Changing a nanobody against a Bacillaceae core-binding domain

The target is a core-binding (CB) domain-containing protein from Bacillaceae, and the sequence below may be only one domain of it. Domains of this family are typically the helical, DNA-gripping part of tyrosine recombinases.

Target sequence: MNFHHAIDEFLLYLQVEKNYAANTLTGYAYDLKSLEQFLLAHNRPLDVSQLQTSTIRRFIQDQVLQHKISPKTVHRRISCLHSFSNFCLHEKLIETVYIHPSTLIINAFII

The site discussed here lies on helices and runs from H4 to K33 of the target. I7, L11, L12, A22, L25 and A29 make it greasy. Around them sit the more polar H4, H5, Q15, T26 and Y30, the acidic D8 and the basic K33.

The binder is a nanobody (VHH) of 113 residues. Its residues are numbered straight along the chain, not by an antibody scheme. CDR1, CDR2 and CDR3 are its three variable loops.

Starting design: QVQLQESGGGLVQPGGSLRLSCAASGTTVSSYSMGWYRQAPGKERELVASIFRTGITNYAESVEGRFTISRDNVKNTLYLQMNSLKPEDTAMYYCRDWYDSSWGQGTQVTVSS

Backbone model:
């Protein structure tokens, strides 16, 4: 599925079915746009097939090393991407769940 | 068929303002997530601003606080209000429905002293 279609469905689901606050939805939209910018910059398809551990790990590394985002922002982006990946799995938009990065990425930021 | 027509570009001095319009026919602008993109010569197109079906808006870091995306359901038109324009904002600007893969002709914005 096109990445933008999946984001739109996800944000609508969070607003309507989970009753998320506008500020949280706005934060998630920025997190997902940051992933889009990364995919574009690396000539990757804008498709939900990119929701794989290797791609997400490289995205987080890029955010930390080149964009120097705070650990709090990194944690929110990881939480957003995990929630989005689970949504895509439950909607059958992807076949495999993105492996939770807590053990891999937490060590990078704690050290 | 959905048709999108960009307008409102032009030549403006640094610090000036422009409002871009994207008139839609064959659909309603509130039924789709929509965005404004720009492409400077020799560069890739970039997403400048977006508005989701939820009404949530999103902006590129380089334009946040200066640009505002909005839509008028009565006129069936998407807008981009651009304030405090800089030479770096010089580009061809496109509106796009996120469900349609086609690009229009765009509208040129040139910021030069």
């Amino acid at each position: 599925m096109n990445f933008h279609h999946a984001i739109d469905e996800f944000l609508l689901y969070l607003q309507v079915e989970k009753n998320y606050a506008a500020n949280t939805l706005t934060g998630y939209a920025y997190d997902l746009k940051s992933l889009e910018q990364f995919l574009l910059a690396h000539n990757r398809p804008l498709d939900v097939s990119q929701l794989q551990t290797s791609t997400i790990r490289r995205f987080i590394q890029d955010q930390v090393l080149q964009h120097k985002i705070s650990p709090k922002t990194v944690h929110r982006r990881i939480s957003c991407l995990h929630s989005f990946s689970n949504f895509c799995l439950h909607e059958k938009l992807i076949e495999t769940v993105y492996i939770h990065p807590s053990t891999l990425i937490i060590n990078a930021f704690i050290i | 068929q959905v048709q999108l027509q960009e307008s409102g570009g032009g030549l403006v001095q640094p610090g000036g303002s422009l409002r871009l319009s994207c008139a839609a026919s064959g659909t309603t602008v509130s039924s789709y997530s929509m965005g404004w993109y720009r492409q400077a010569p020799g560069k890739e197109r970039e997403l400048v601003a977006s508005i989701f079906r939820t009404g949530i808006t999103n902006y590129a870091e380089s334009v946040e606080g200066r640009f505002t995306i909005s839509r008028d359901n009565v006129k069936n038109t998407l807008y981009l209000q651009m304030n405090s324009l800089k030479p770096e904002d010089t580009a061809m600007y496109y509106c796009r429905d996120w469900y349609d893969s086609s690009w229009g002709q765009g509208t040129q914005v040139t910021v030069s002293s």

All structures and outcomes here were computed, not measured, and any of them may be wrong. For the starting design, the modelling gave no pose that could be trusted. Each mutant was compared with the working design, meaning the best one so far.

The R53S/T57D variant was predicted to show poorer binding, so the working design stayed as it was. Both positions are in CDR2. R53S replaced a long, positive side chain with a small polar one, and T57D brought in a negative charge. Neither design had a reliable pose, so the contacts cannot say which change did the harm.

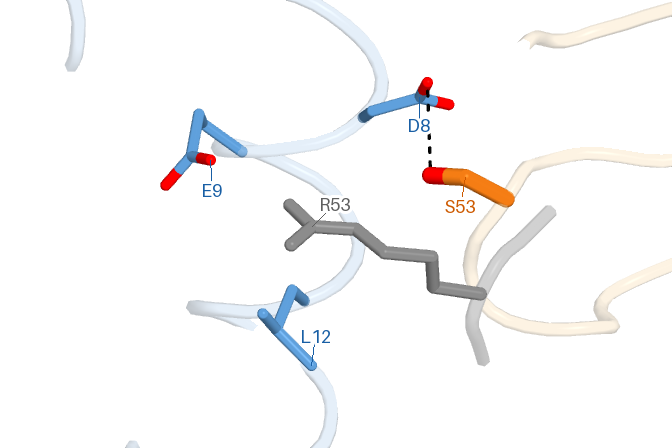
Close-up of R53S with target residues D8, E9 and L12; the old side chain is gray, the new one orange and the target's residues blue. Each close-up shows one of several predicted models, with close polar atoms joined by dashes; only those that persist from model to model count as bonds in the text.

The W98R mutant was expected to bind the target less avidly than the working design, and it was dropped. Position 98 is in CDR3. The change exchanged a large aromatic ring for a flexible, positively charged chain. The loss of the ring may have mattered, but without a dependable pose on either side this is only a guess.

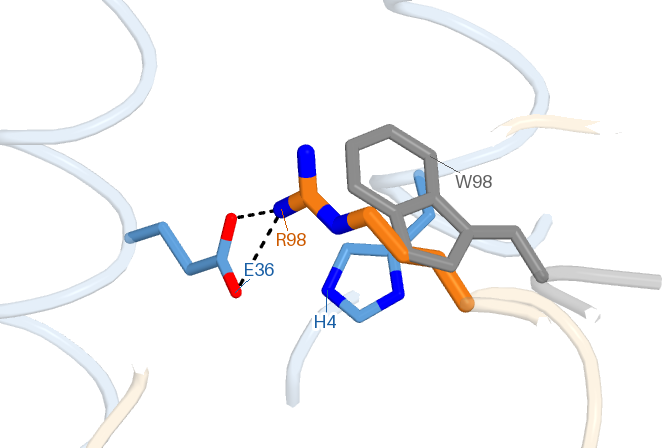
Close-up of W98R with target residues H4 and E36.

Following S33T/R53H, the target was predicted to be bound worse than by the working design, which was kept. S33T, in CDR1, added a methyl group and kept the hydroxyl. R53H, in CDR2, put a smaller ring in place of arginine. Again no trustworthy contacts were available to explain the result or to divide the blame.

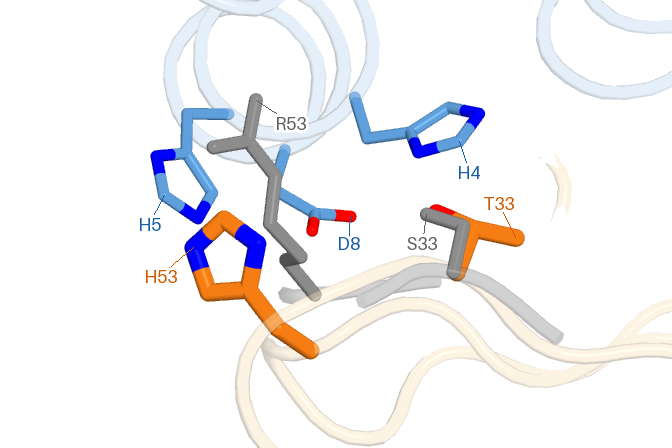
Close-up of S33T/R53H with target residues H4, H5 and D8, the old binder laid onto the new pose.

Entry for the R53K/Y59N variant, both changes in CDR2. Predicted verdict: impaired binder, not carried forward. R53K kept the positive charge, while Y59N replaced an aromatic ring with a small polar group. Keeping the charge at 53 did not rescue the pair, but the models gave no firm contacts from which to say why.

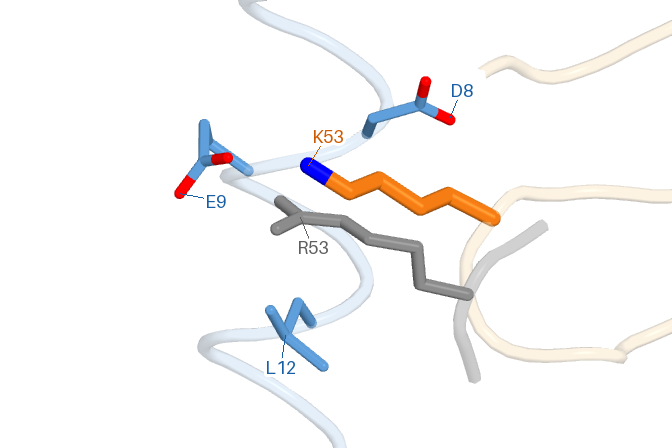
Close-up of R53K with target residues D8, E9 and L12.

The N58F variant was predicted to show better binding, and it became the working design. Position 58 is in CDR2. With asparagine there, no contact could be assigned. With phenylalanine, a confident pose appeared in which the ring lay against the target's Y30 and K33. A likely reason is that a large nonpolar side chain suits this surface better than a small polar one.

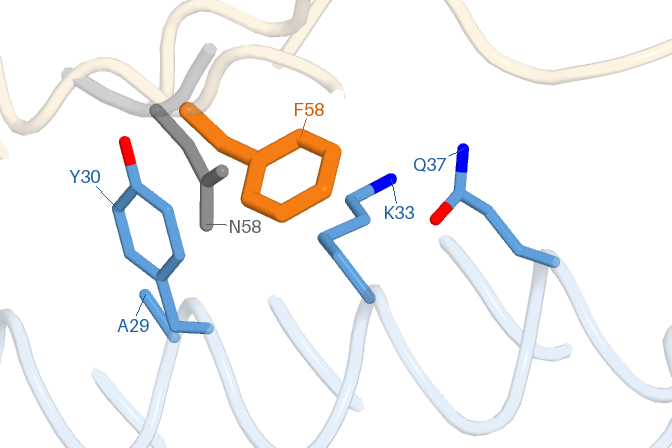
Close-up of N58F with target residues A29, Y30, K33 and Q37.

The Y59H mutant was expected to bind the target just as the working design did, so it was not adopted. Y59, in CDR2, made a hydrogen bond to the target's Y30 through its backbone, and H59 made the same bond. That probably explains why the side chain counted for little. The binder's S50 also came to rest against K33, with no predicted benefit.

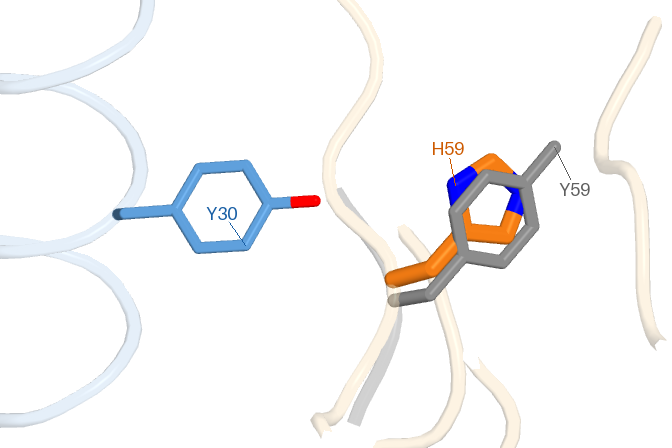
Close-up of Y59H with target residue Y30.

Following T57M/Y59W, the target was predicted to be bound as well as by the working design, which stayed in place. T57 had only a light contact with the target's Y30, and the longer, greasier M57 had no more. W59 kept the backbone hydrogen bond to Y30. Since neither change altered the listed contacts, an even result is unsurprising.

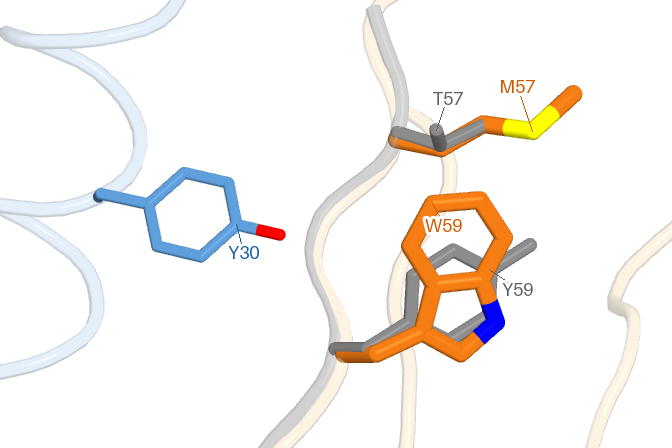
Close-up of T57M/Y59W with target residue Y30.

Entry for the F52K variant. Predicted verdict: a far poorer binder, rejected. F52, in CDR2, had its ring against the target's I7, L11, A29 and K33. With lysine there, no confident pose remained. The probable reason is charge: a positive side chain is poorly matched to a greasy patch that has a lysine of its own beside it.

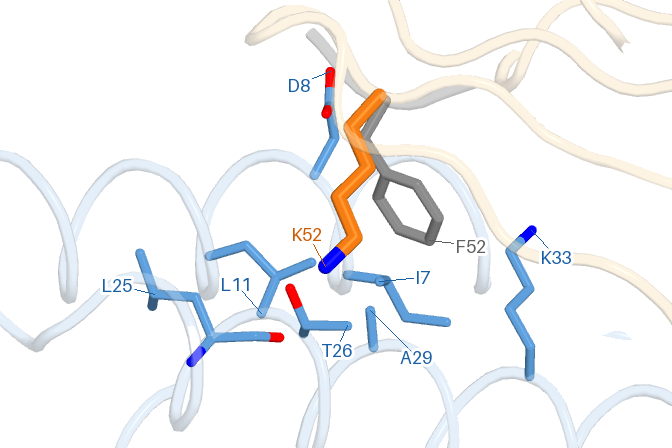
Close-up of F52K with target residues I7, D8, L11, L25, T26, A29 and K33, the variant laid onto the earlier design's pose.

The F58I variant was predicted to show better binding and became the working design. F58 had touched the target's Y30 and K33; I58 touched both and reached A29 as well. The smaller side chain perhaps fits more closely here. Elsewhere, the binder's W98 gained contact with K33 and its Y99 with H5. In exchange, Y37 lost its contacts with H4 and L40, and L47 its contact with Q37.

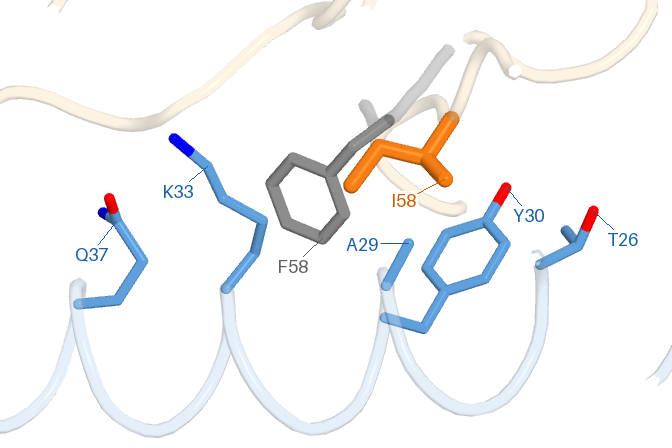
Close-up of F58I with target residues T26, A29, Y30, K33 and Q37.

The F52Y/T54V mutant was expected to bind the target more avidly than the working design, and both CDR2 changes were carried forward. Y52 kept the contacts with the target's I7, L11 and A29 but not the one with K33. V54 touched L11, L12 and Q15, just as T54 had. Valine is greasier than threonine, which may suit the two leucines, but the changes came together and neither can take the credit.

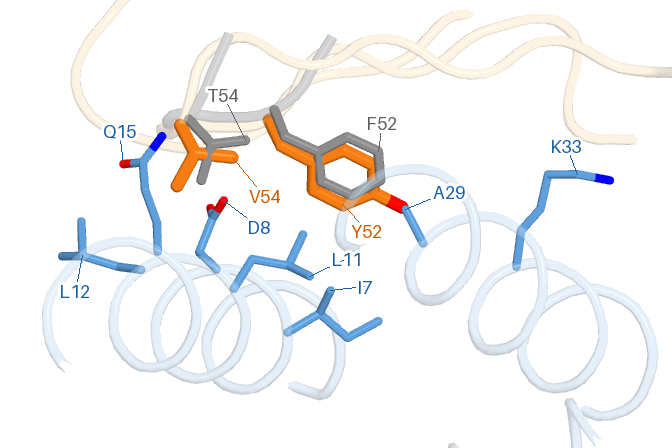
Close-up of F52Y/T54V with target residues I7, D8, L11, L12, Q15, A29 and K33.

Following Y59T, the target was predicted to be bound worse than by the working design, so tyrosine stayed. T59 still made the backbone hydrogen bond to the target's Y30, so that bond does not explain the drop. Contacts from the binder's framework disappeared: Y37 with L40, E44 with A41 and L47 with Q37. Why a change at 59 should affect them is not clear from the model.

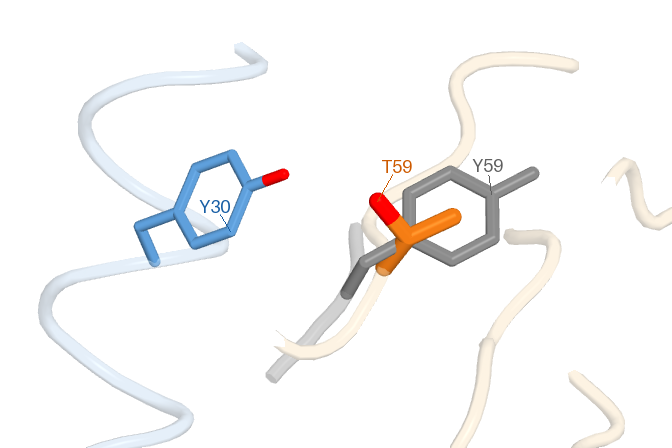
Close-up of Y59T with target residue Y30.

Entry for the I56R/I58R variant, both changes in CDR2. Predicted verdict: a far poorer binder, rejected. I56 had lain against the target's L25, and I58 against A29, Y30 and K33. With two arginines, the confident pose was gone. Placing two positive charges on a mostly nonpolar surface near K33 is the likely problem, though the pair does not show which one was worse.

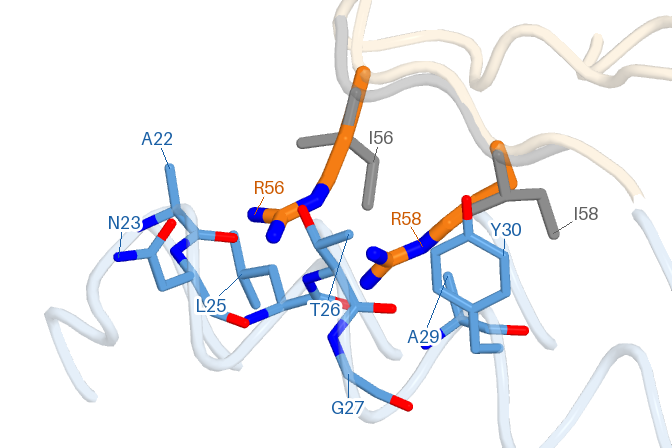
Close-up of I56R/I58R with target residues A22, N23, L25, T26, G27, A29 and Y30, the variant laid onto the earlier design's pose.

The R53P/W98K variant was predicted to show better binding, and both changes entered the working design. R53 had made a backbone hydrogen bond to the target's D8 and a salt bridge with E9. P53 gave up both and lay against D8 instead. At 98, lysine touched H4 as tryptophan had. Y99 gained a hydrogen bond to D8 and V54 a backbone one to Q15, which may have repaid the losses. Which change brought this about is unknown.

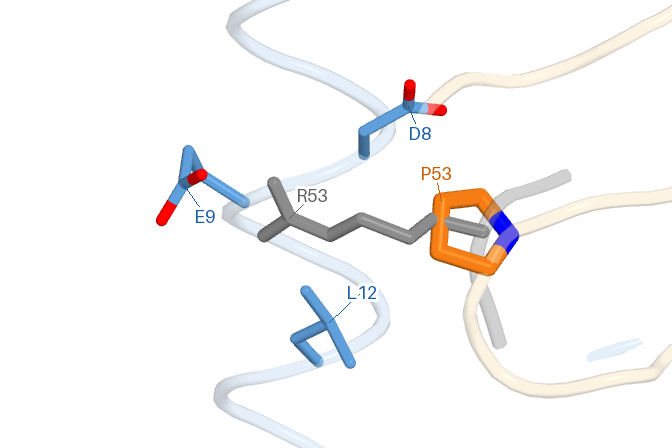
Close-up of R53P with target residues D8, E9 and L12.

The Y59T mutant, tried again on this newer background, was expected to bind the target just as the working design did, and it was not adopted. The backbone hydrogen bond to the target's Y30 was again unchanged. Small contacts were added by P53 with L12, I56 with T26 and K98 with H4, without a predicted gain. The shared backbone bond fits the even result, but the earlier loss with the same change shows that the background matters.

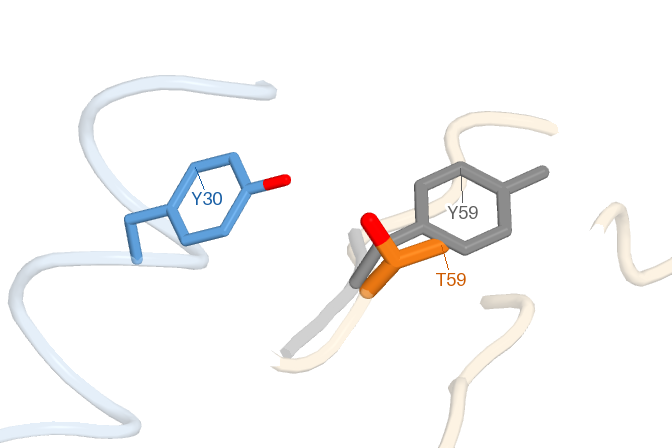
Close-up of Y59T, on the newer background, with target residue Y30.

Following Y52M/Y59I, the target was predicted to be bound far worse than by the working design, which was retained. Y52 had lain against the target's I7, L11 and A29, and Y59 had held Y30 through its backbone. The mutant had no confident pose. Methionine is nonpolar but has no ring, so losing the aromatic group at 52 may be the cause; Y59I was changed alongside it and cannot be cleared.

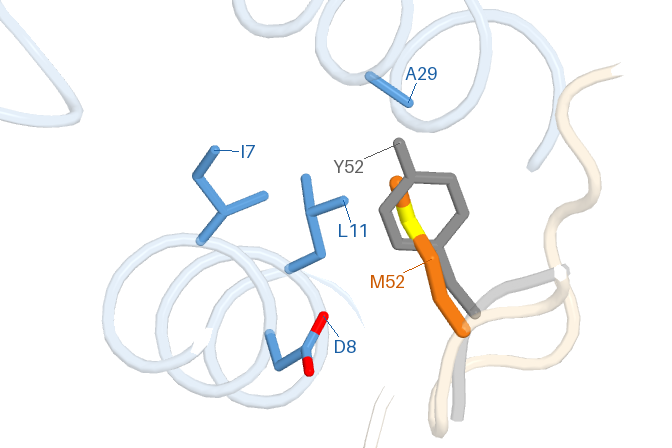
Close-up of Y52M with target residues I7, D8, L11 and A29.

Entry for the Y32N/Y59H variant. Predicted verdict: improved binder, and the new working design. Y32, in CDR1, had only a slight contact with the target's D8, and so did N32. H59 kept the backbone hydrogen bond to Y30. The listed contacts therefore do not explain the gain. Y59H alone had made no difference on an earlier background, which hints at a role for Y32N without proving it.

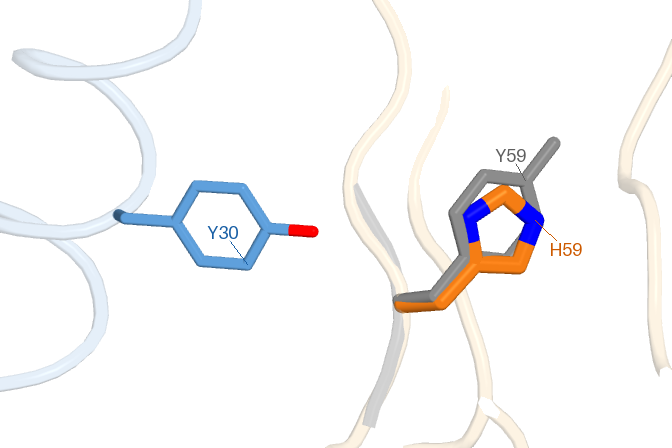
Close-up of Y59H with target residue Y30.

The I56H variant was predicted to show far poorer binding and was dropped. I56 had been in contact with the target's A22, L25 and T26. With histidine there, the confident pose was lost. As the only change made, it points to position 56 itself, probably because a polar ring is a poor substitute for a greasy side chain against A22 and L25.

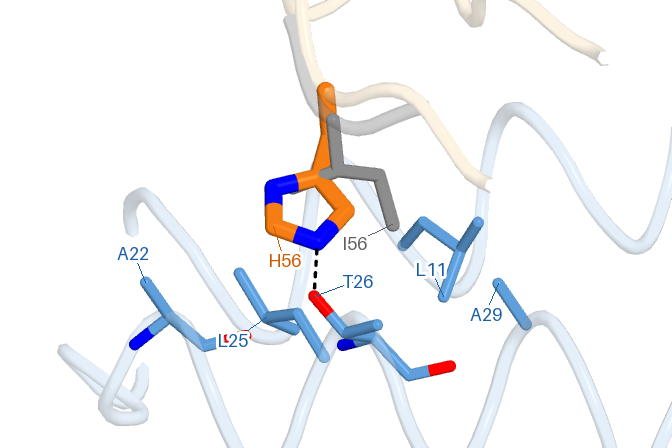
Close-up of I56H with target residues L11, A22, L25, T26 and A29.

The S33M/Y99F mutant was expected to bind the target far less avidly than the working design, and it was rejected. S33 had hydrogen bonds to the target's D8 from both its backbone and its side chain. Y99 had its own hydrogen bond to D8 and lay against H4, H5 and D8. Both changes removed a hydroxyl group near an acidic residue, which plausibly explains the lost pose, but their effects cannot be separated.

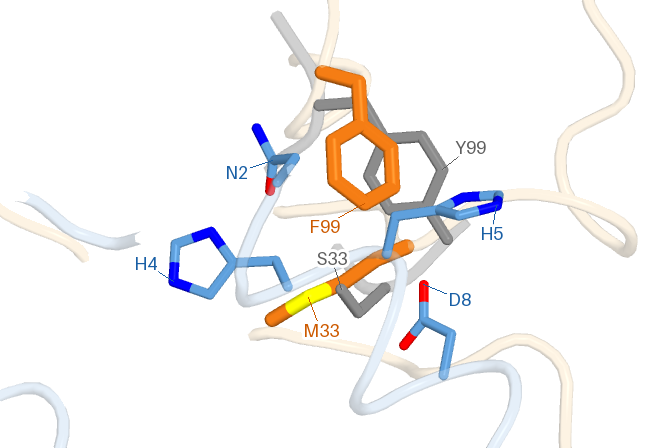
Close-up of S33M/Y99F with target residues N2, H4, H5 and D8.

Following Y52W/H59W, the target was predicted to be bound far worse than by the working design, which stayed. W52 kept the contacts of Y52 with the target's I7, L11 and A29, and added K33 and a hydrogen bond to D8. W59 kept the backbone bond to Y30. Yet the whole pose shifted: P53 lost D8, V54 lost L11 and Y99 lost H4. Tryptophan's extra bulk may have pushed the loops out of place, though the pair leaves the source open.

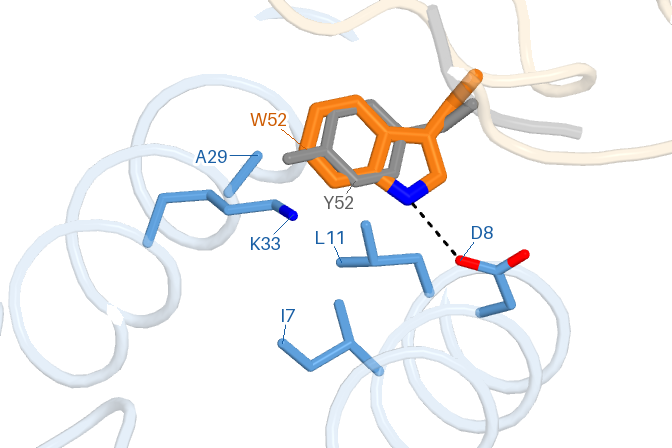
Close-up of Y52W with target residues I7, D8, L11, A29 and K33.

The best design overall was therefore the one that came out of the Y32N/Y59H mutant. It was predicted to bind far better than the starting design, with a confident interface.

Final design: QVQLQESGGGLVQPGGSLRLSCAASGTTVSSNSMGWYRQAPGKERELVASIYPVGITIHAESVEGRFTISRDNVKNTLYLQMNSLKPEDTAMYYCRDKYDSSWGQGTQVTVSS

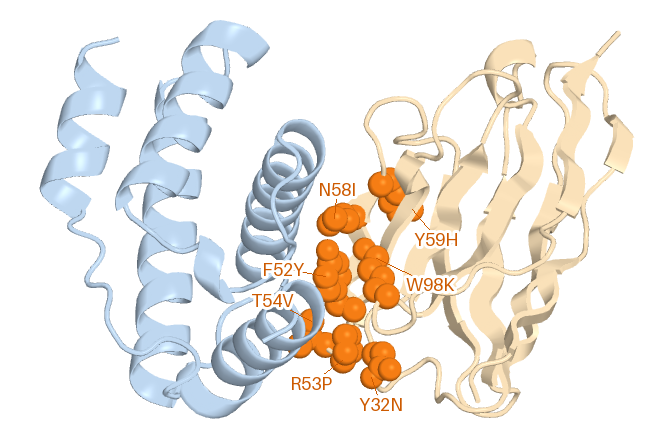
The whole final complex, with the target in pale blue, the binder in pale orange and the side chains that differ from the start as orange spheres.

What the predictions favor for this target is a greasy CDR2 flanked by polar contacts to D8. Position 58 wants a nonpolar side chain against A29, Y30 and K33: phenylalanine improved on asparagine, and isoleucine improved on phenylalanine. Position 56 wants isoleucine against A22, L25 and T26, and histidine there was costly. Position 52 favors a phenylalanine- or tyrosine-sized ring on I7, L11 and A29. Lysine failed there on its own, while methionine and tryptophan failed only in company with changes at 59. Valine at 54 suits L11, L12 and Q15, although it arrived together with F52Y.

Around D8, the safest course is to keep the hydroxyls of S33 and Y99, with the caution that they were removed together. Proline at 53 and lysine at 98 worked as a pair, so neither is proven alone. Arginine at 98 did poorly on the starting design, so a positive charge there is not a general rule. Position 59 holds Y30 through its backbone and tolerates several side chains, but not on every background. Above all, the predictions advise against positive charge at 52, and against arginines at 56 and 58 together, where the target is greasy and already has K33 close by.